The target is an F-box protein from fabids.

Target sequence: MNCMMFIFFRPRSRWSCQITDAGLIRISYAKCIGNLTSISLWGLTGITDEGVVQLISRTRSLRHLNVGGTFITDESLFAIAKSCPKMETIVLWSCRHVTKNGLIALVGQCLKLKSMNVWGTRVPVECLNNLLIMSPTLQIKI

Starting binder sequence: QRLTLEEAIDEGDEDAIEDRVREQVDERLEDDVKIVDIEVFQEEDAVIVVVHFNNPDVNAPFFLRQ

Here is the predicted structure of the unmutated complex.
């Protein structure tokens, strides 16, 4: 079974629409969360590694993850590498605190990874070449 | 009377939210994919809906209209 998560902002609270680590922790206990295959946390600046690590530890079937525009670090990437072996697509757009160490962990352990967007990270091009040696079919979007 | 998705979210009517989400998701699903459960989680500023499917091949997220 697969799951999709949708986030709807209330019309009255448009100017302060934030889901926090507490929100992520709460949904990580949802029934059948282990079957969730696609999550977008795009632009949620109110979350940190704490909420993401908790959610990821319970989403083993995850295939698509977008954490672009968030403040996660390599800690989240290590958790994804450990917990999400079926990962196919990850978006790290503008995740400035991610380093080569997190990316190496992802590519080395998410063996089904087909696409990774790293635009706006500080990863040197030499690291990207090494990632492609590790996984020659991986599409790295810059 | 039938609430829209935006009205249901504003009022926190979880049954109406589930019904509207099911309608929109159903129109985007392939023939052999079925919704088996919908969970609704209410935050102060947002509503989170988790939709569960019977088929492992449901792909990338899509947006629903409010």
């Amino acid at each position: 079974m697969n799951c999709m998560m949708f986030i709807f902002f209330r019309p009255r609270s448009r100017w302060s629409c934030q889901i926090t680590d507490a929100g992520l922790i709460r949904i990580s206990y949802a029934k059948c969360i282990g079957n969730l295959t696609s999550i977008s946390l795009w632009g949620l600046t109110g979350i940190t590694d704490e909420g993401v690590v908790q959610l990821i530890s319970r989403t083993r079937s995850l295939r698509h993850l977008n954490v672009g525009g968030t403040f996660i670090t390599d800690e989240s990437l290590f958790a994804i590498a450990k917990s999400c072996p079926k990962m196919e697509t990850i978006v790290l757009w503008s995740c400035r605190h991610v380093t080569k160490n997190g990316l190496i962990a992802l590519v080395g352990q998410c063996l089904k990874l087909k696409s990774m967007n790293v635009w706006g990270t500080r990863v040197p091009v030499e690291c990207l070449n090494n990632l492609l040696i590790m996984s020659p079919t991986l599409q790295i979007k810059i | 009377q039938r609430l829209t998705l935006e009205e249901a979210i504003d009022e926190g009517d979880e049954d109406a939210i589930e019904d509207r989400v099911r309608e929109q998701v159903d129109e985007r699903l392939e023939d052999d994919v079925k919704i088996v459960d919908i969970e609704v989680f209410q935050e102060e500023d947002a509503v989170i809906v988790v939709v569960h499917f019977n088929n492992p091949d449901v792909n990338a997220p899509f947006f629903l209209r409010q």

All structures and binding outcomes described here come from computational prediction, and none has been measured experimentally.

## Variant 1: position 52

The replacement p.His52Trp, in the binder's second strand, is computed to be unfavorable. Neither the starting parent nor this variant adopts a reliable pose on the target, so contacts cannot explain the cost of the larger ring.

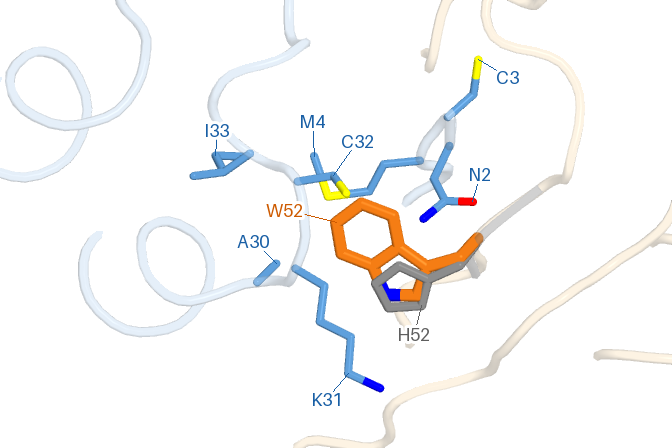
The p.His52Trp site near target Cys3, Lys31 and Cys32, with the old binder overlaid on the new pose (old side chain gray, new orange, target blue). Each close-up shows one of several predicted models, with close polar atoms joined by dashes; the text follows the consensus of the predictions, so the two can differ.

## Variant 2: positions 41, 49, 57 and 59

Combining p.Phe41Ile and p.Val49Tyr in the strands with p.Asp57Glu and p.Asn59Ser in a loop is predicted to be damaging. The binder's placement remains uncertain, and no single replacement can be blamed.

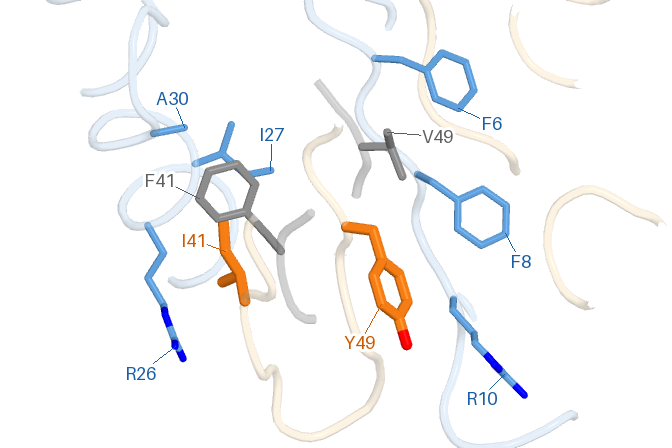
The p.Val49Tyr and p.Phe41Ile sites with target Phe6, Phe8, Arg26 and Ile27.

## Variant 3: positions 10 and 51

Together, p.Asp10Lys and p.Val51Tyr are computed to be unfavorable. Reversing a charge in the first helix and enlarging a second-strand side chain still yields no dependable pose, and the starting design remains the parent.

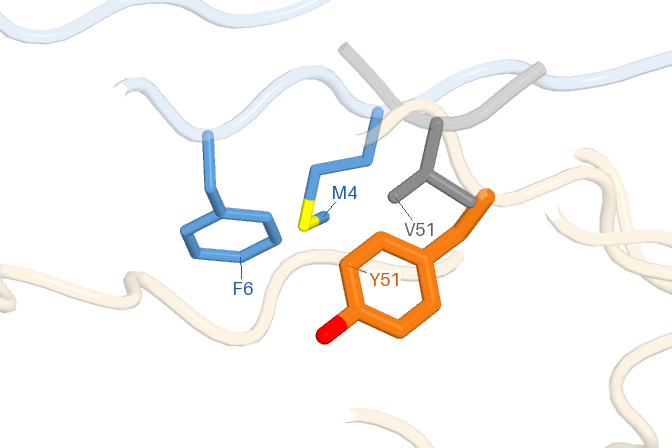
The p.Val51Tyr site with target Met4 and Phe6.

## Variant 4: positions 44 and 52

The pair p.Glu44Pro and p.His52Thr is predicted to be advantageous, and both are carried forward. A defined pose now emerges: binder Pro44 forms a backbone hydrogen bond with target Arg10, while Thr52 rests against target Met1 and Cys32. Proline may stiffen the loop between the binder's strands, and β-branched threonine suits a strand, but their contributions are not separated.

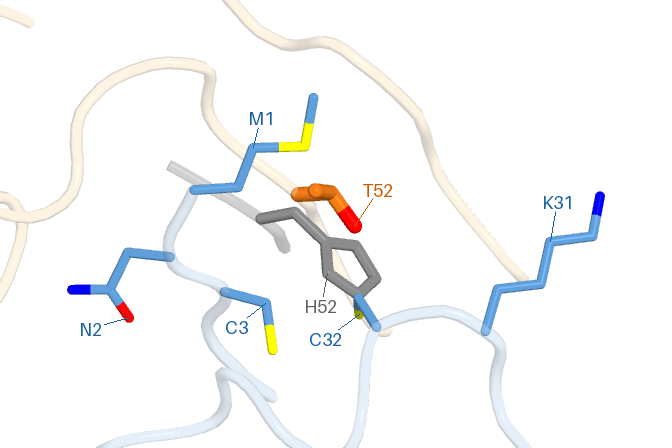
The p.His52Thr site with target Met1, Cys3 and Cys32.

## Variant 5: position 39

The charge reversal p.Glu39Lys is predicted to be tolerated, with no clear gain, so the parent is retained. Glu39, in the binder's first strand, lies against target Ala30 and Lys31 and hydrogen-bonds to the Lys31 backbone. Lysine makes no lasting contact, and the salt bridge from binder Asp10 to target Arg12 also disappears. These interactions seem dispensable in this parent.

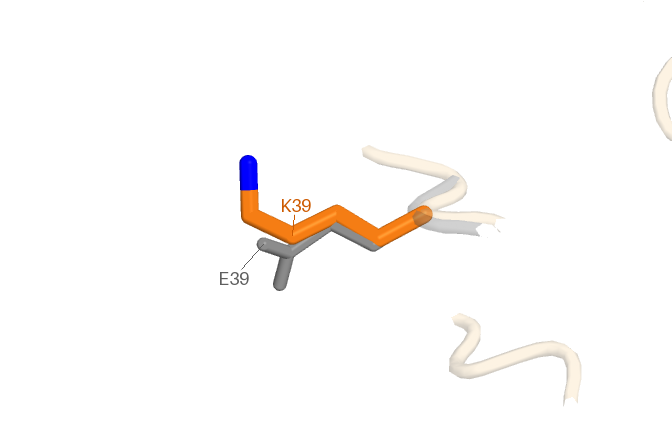
The p.Glu39Lys site, with the old binder overlaid on the new pose and no target residue close enough to draw.

## Variant 6: position 45

Although chemically conservative, p.Asp45Glu is computed to be unfavorable. In the parent, this loop aspartate pairs its backbone with target Arg10, hydrogen-bonds to Ser13 and Ser16, and touches Cys17. With glutamate, the pose becomes uncertain. The extra methylene may carry the carboxylate beyond the serines, suggesting that reach matters as well as charge.

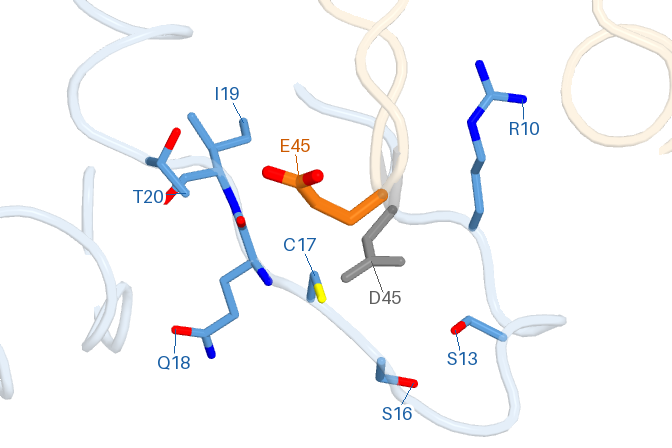
The p.Asp45Glu site with target Arg10, Ser13, Ser16 and Cys17.

## Variant 7: positions 47 and 52

Introducing p.Val47Tyr alongside the reversion p.Thr52His is predicted to be damaging. The parent's Val47 pairs with the backbone of target Phe8, and its Thr52 meets target Met1 and Cys32; the variant has no reliable pose. Both replacements exchange a β-branched residue for a ring, and either could disturb the strand pairing.

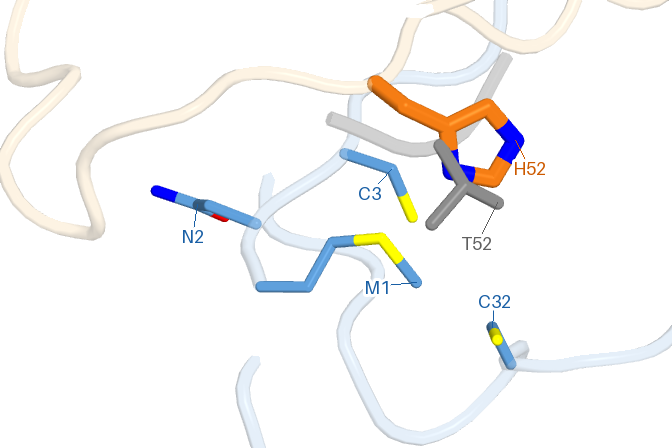
The p.Thr52His site with target Met1, Cys3 and Cys32.

## Variant 8: position 50

The second-strand replacement p.Val50Leu is computed to be strongly favorable and enters the parent. Valine contacts target Cys3 and Met5, whereas leucine also reaches Cys32. Binder Glu39 gains a hydrogen bond to the Cys32 backbone, although a few contacts elsewhere lapse. The longer aliphatic side chain probably fills this sulfur-rich, nonpolar patch more completely.

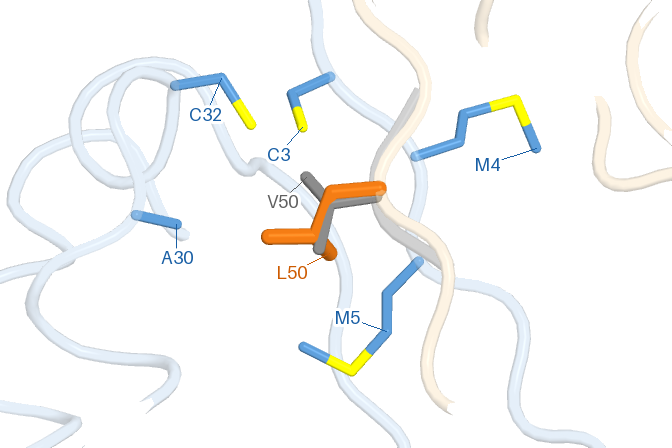
The p.Val50Leu site with target Cys3, Met5 and Cys32.

## Variant 9: position 49

At the neighboring position, p.Val49Met is predicted to be severely damaging. Methionine preserves valine's backbone pairing with target Phe6 and its contact with Phe8. However, binder Leu5 and Val21 both lose Phe8, and Leu50 loses target Cys3. The longer, more flexible side chain may displace the binder's helices from the aromatic ring.

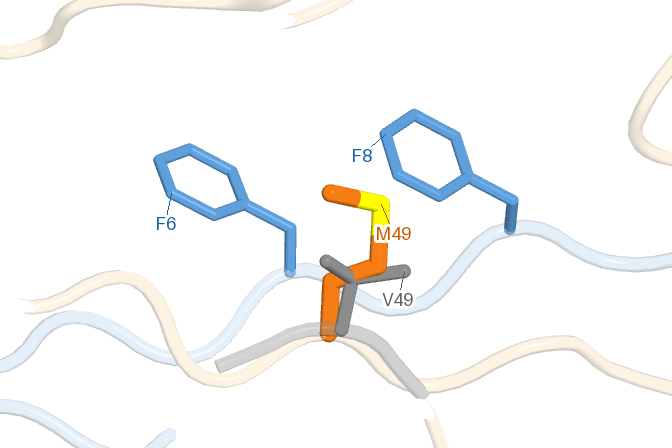
The p.Val49Met site with target Phe6 and Phe8.

## Variant 10: position 43

At the end of the first strand, p.Glu43Leu is computed to be favorable and is kept. Glutamate lies against target Gly23 and forms a salt bridge with Arg26. Leucine gives up that bridge, retains Gly23 and the backbone hydrogen bond to Arg10, and takes over contact with target Ile19 from binder Ile48. Covering nonpolar surface appears to be worth more here than the ion pair.

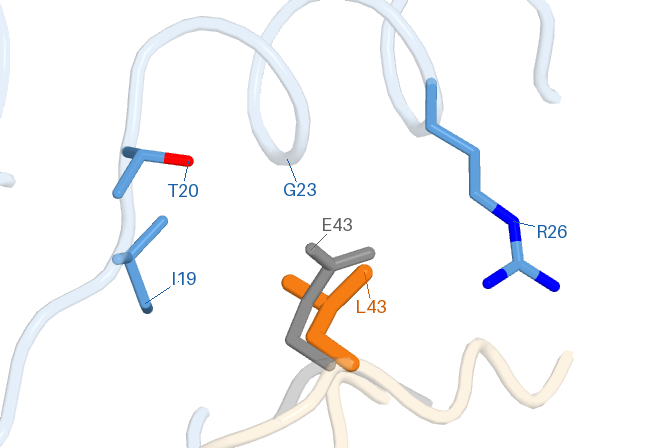
The p.Glu43Leu site with target Ile19, Gly23 and Arg26.

## Variant 11: position 50

A large, unfavorable effect is computed for p.Leu50Pro. Proline still touches target Met5 but exchanges Cys32 for Ala30, and binder Leu43 and Ala46 both lose target Ile19. Lacking an amide hydrogen and restricting backbone geometry, proline probably distorts the strand that pairs with the target.

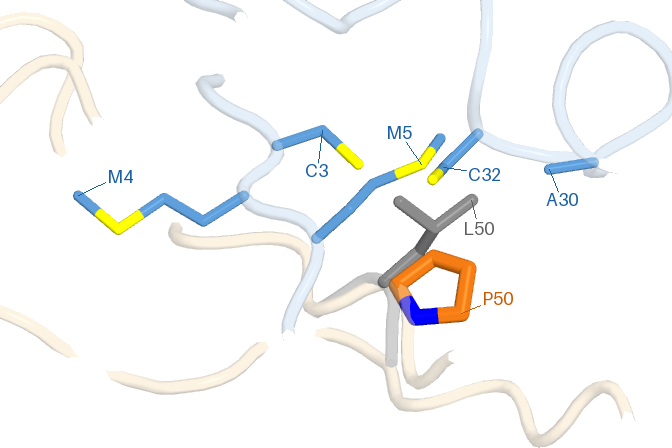
The p.Leu50Pro site with target Met5, Ala30 and Cys32.

## Variant 12: positions 9, 41, 43 and 64

The set p.Ile9Trp, p.Phe41Tyr, p.Leu43Phe and p.Leu64Ile is predicted to be highly damaging. Binder Trp9 extends from target Phe8 to Phe9, but positions 9 and 43 both lose their backbone hydrogen bonds to target Arg10. Tyr41 no longer meets target Ala30, and Ile64 gives up leucine's contacts with Phe6 and Phe8. Added bulk may crowd the interface, though the cause cannot be assigned to one replacement.

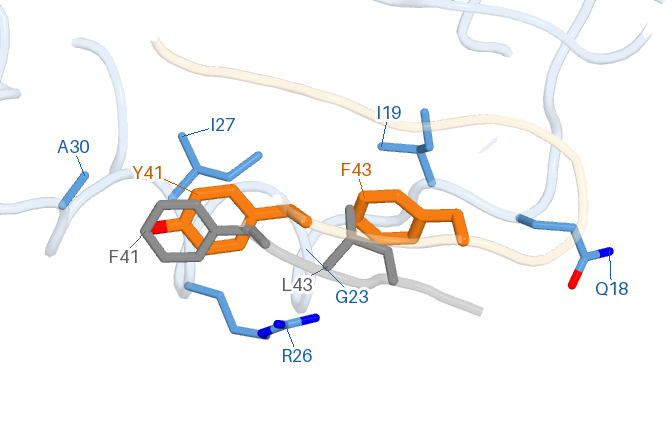
The p.Leu43Phe and p.Phe41Tyr sites with target Ile19, Gly23, Arg26 and Ile27.

## Variant 13: position 25

In the second helix, p.Val25Leu is predicted to be tolerated, leaving the outcome essentially unchanged. Valine has no persistent target contact in this parent, and leucine only grazes target Phe6, presumably too lightly to matter. Valine stays.

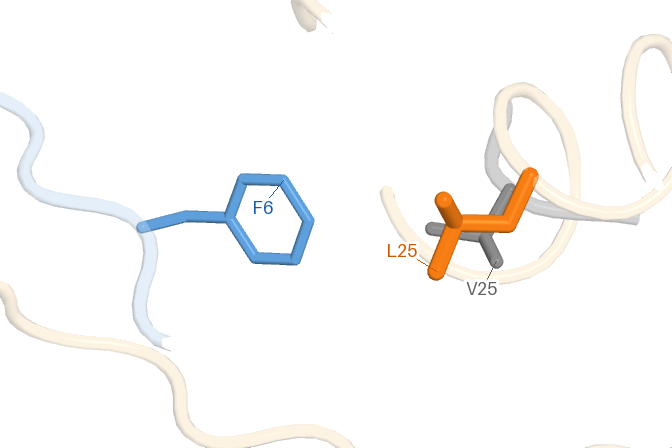
The p.Val25Leu site with target Phe6.

## Variant 14: positions 39, 45, 62 and 64

Taken together, p.Glu39Arg, p.Asp45Pro, p.Phe62Leu and p.Leu64Ile are computed to be very unfavorable. In the parent, Glu39 bonds to the backbone of target Lys31 and Cys32, Asp45 pairs with Arg10, and Phe62 and Leu64 cover Met4, Phe6 and Phe8. The variant cannot be placed reliably. Proline's inability to donate a backbone hydrogen bond is one possible cause among several.

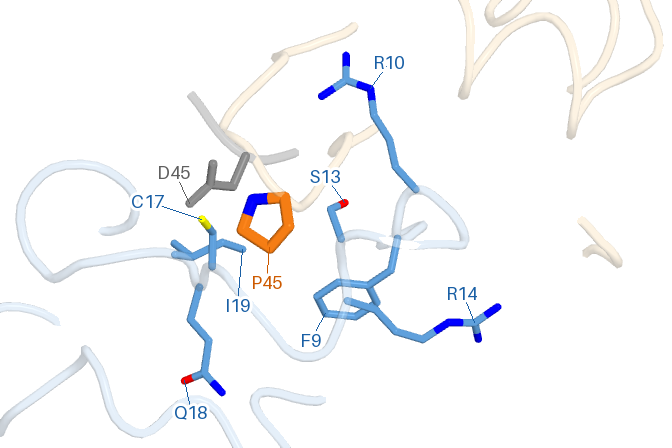
The p.Asp45Pro site with target Arg10, Ser13 and Cys17.

## Variant 15: positions 11, 53, 56 and 59

The combination of p.Glu11Arg, p.Phe53Val, p.Pro56Asp and p.Asn59Lys is predicted to be advantageous and becomes the parent. Position 53 keeps its backbone pairing with target Asn2 while its side-chain contact moves from Met4 to Asn2, and binder Val51 picks up Met4. Asp56 hydrogen-bonds to the backbone of target Met1, which proline only brushes. Binder Asn55 and Asp57 also gain backbone hydrogen bonds with Asn2.

Positions 11 and 59 have no stable target contact before or after. A better-secured end of the paired strands may explain the gain, but no replacement is tested alone.

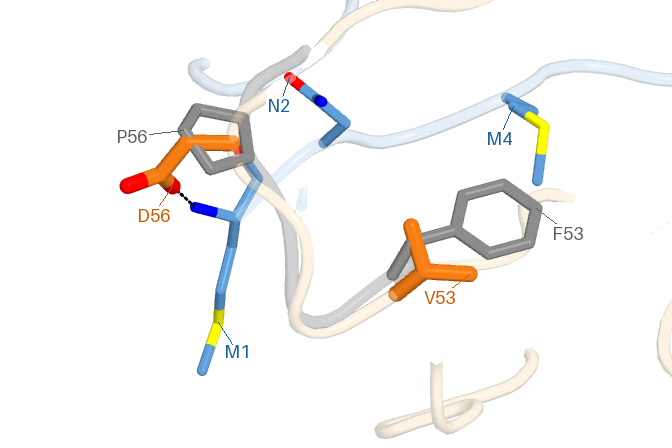
The p.Phe53Val and p.Pro56Asp sites with target Met1, Asn2 and Met4.

## Variant 16: position 50

The reversion p.Leu50Val is computed to be strongly unfavorable. Valine contacts target Cys3, Met5 and Ala30 but not Cys32. Binder Thr52 now touches Cys32, yet Glu39 loses its hydrogen bond there, and Asn55 and Asp57 release target Asn2. The preference for leucine thus holds in two different parents, consistent with a need for its longer reach.

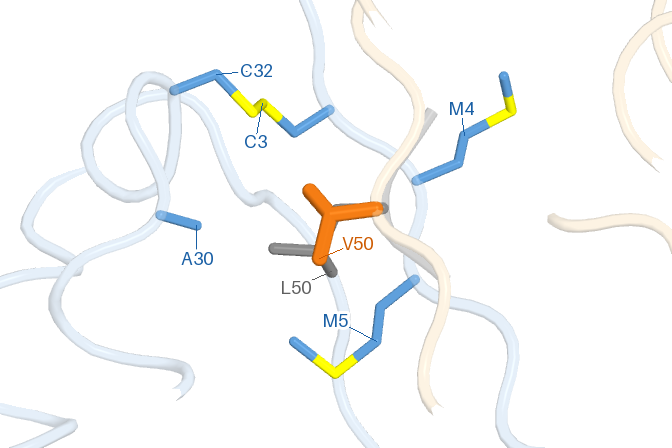
The p.Leu50Val site with target Cys3, Met5, Ala30 and Cys32.

## Variant 17: positions 5 and 9

In the first helix, p.Leu5Phe with p.Ile9Leu is predicted to be tolerated, without net benefit, and is not adopted. Both positions still contact target Phe8, and position 9 keeps its backbone hydrogen bond to Arg10. Gains at target Arg12 and Ser13 may offset losses at Asn2 and Phe6. This side of Phe8 seems to accept some variation in hydrophobic shape.

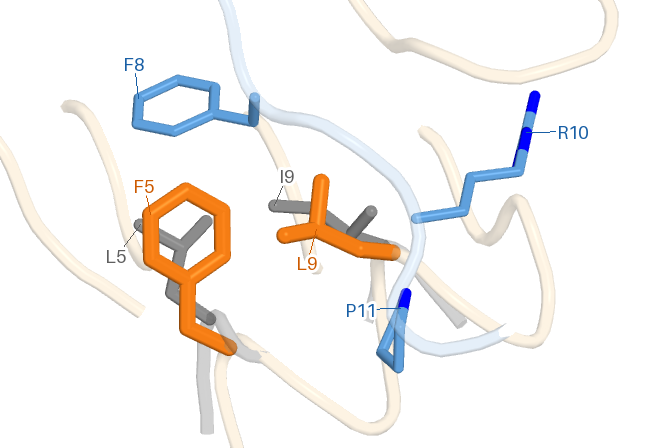
The p.Ile9Leu and p.Leu5Phe sites with target Phe8, Arg10 and Pro11.

## Variant 18: position 62

A damaging effect is predicted for p.Phe62Lys, in the binder's C-terminal loop. Phenylalanine covers target Met4 and Phe6, whereas lysine holds no consistent contact. Binder Ala60 now meets Met4, but Val58 loses target Thr37 and Arg63. A charged side chain is probably a poor substitute for a ring on this hydrophobic surface.

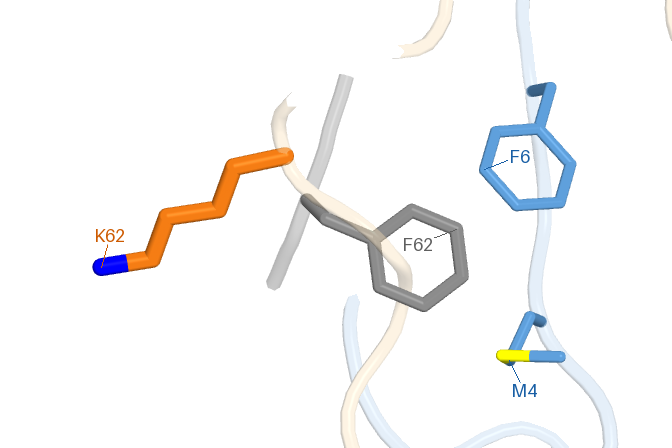
The p.Phe62Lys site with target Met4 and Phe6.

## Variant 19: positions 39 and 50

Pairing p.Glu39Asp with p.Leu50Pro is computed to be highly unfavorable. The shorter aspartate loses glutamate's contacts with target Ala30, Lys31 and Cys32, and binder Val51 loses target Met4. Pro50 retains both Met5 and Cys32 this time. Since proline alone is very damaging in variant 11, backbone distortion may matter more than which residues it touches.

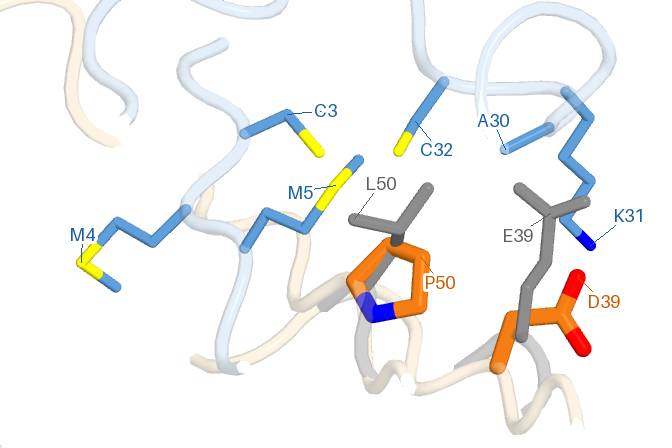
The p.Leu50Pro and p.Glu39Asp sites with target Met5, Lys31 and Cys32.

## The final design and the target's preferences

Variant 15 is the best design overall, with a confidently modelled interface and a predicted outcome far better than that of the start. It carries p.Glu11Arg, p.Glu43Leu, p.Glu44Pro, p.Val50Leu, p.His52Thr, p.Phe53Val, p.Pro56Asp and p.Asn59Lys.

Final binder sequence: QRLTLEEAIDRGDEDAIEDRVREQVDERLEDDVKIVDIEVFQLPDAVIVLVTVNNDDVKAPFFLRQ

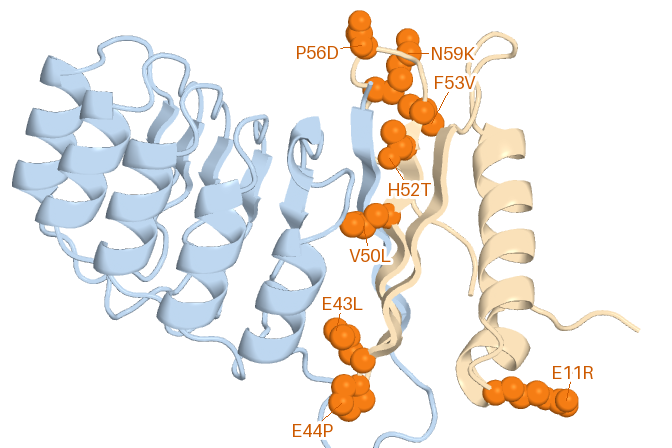
The final complex, with the target pale blue, the binder pale orange and side chains that differ from the start as orange spheres.

The predictions favor a binder that pairs with the target's N-terminal strand. Binder Val47, Val49, Val51 and Val53 form backbone hydrogen bonds with target Phe8, Phe6, Met4 and Asn2, respectively, and Asp45 and Asn55 extend the pairing at either end. On one face, Leu50 reaches target Met5 and Cys32, while Leu43, Phe41 and Ile48 cover the surface around Ile19, Gly23 and Ile27. On the other, Phe62, Leu64 and hydrophobic helix residues shield target Met4, Phe6 and Phe8.

Single replacements most clearly support leucine at binder positions 50 and 43, compact valine at 49, short aspartate at 45 and hydrophobic phenylalanine at 62. Pro44, Thr52, Val53 and Asp56 are supported only in combination. The predictions argue against proline or valine at 50, longer side chains at 45 and 49, and lysine at 62, and they give no encouragement to adding aromatic bulk along the pairing strand.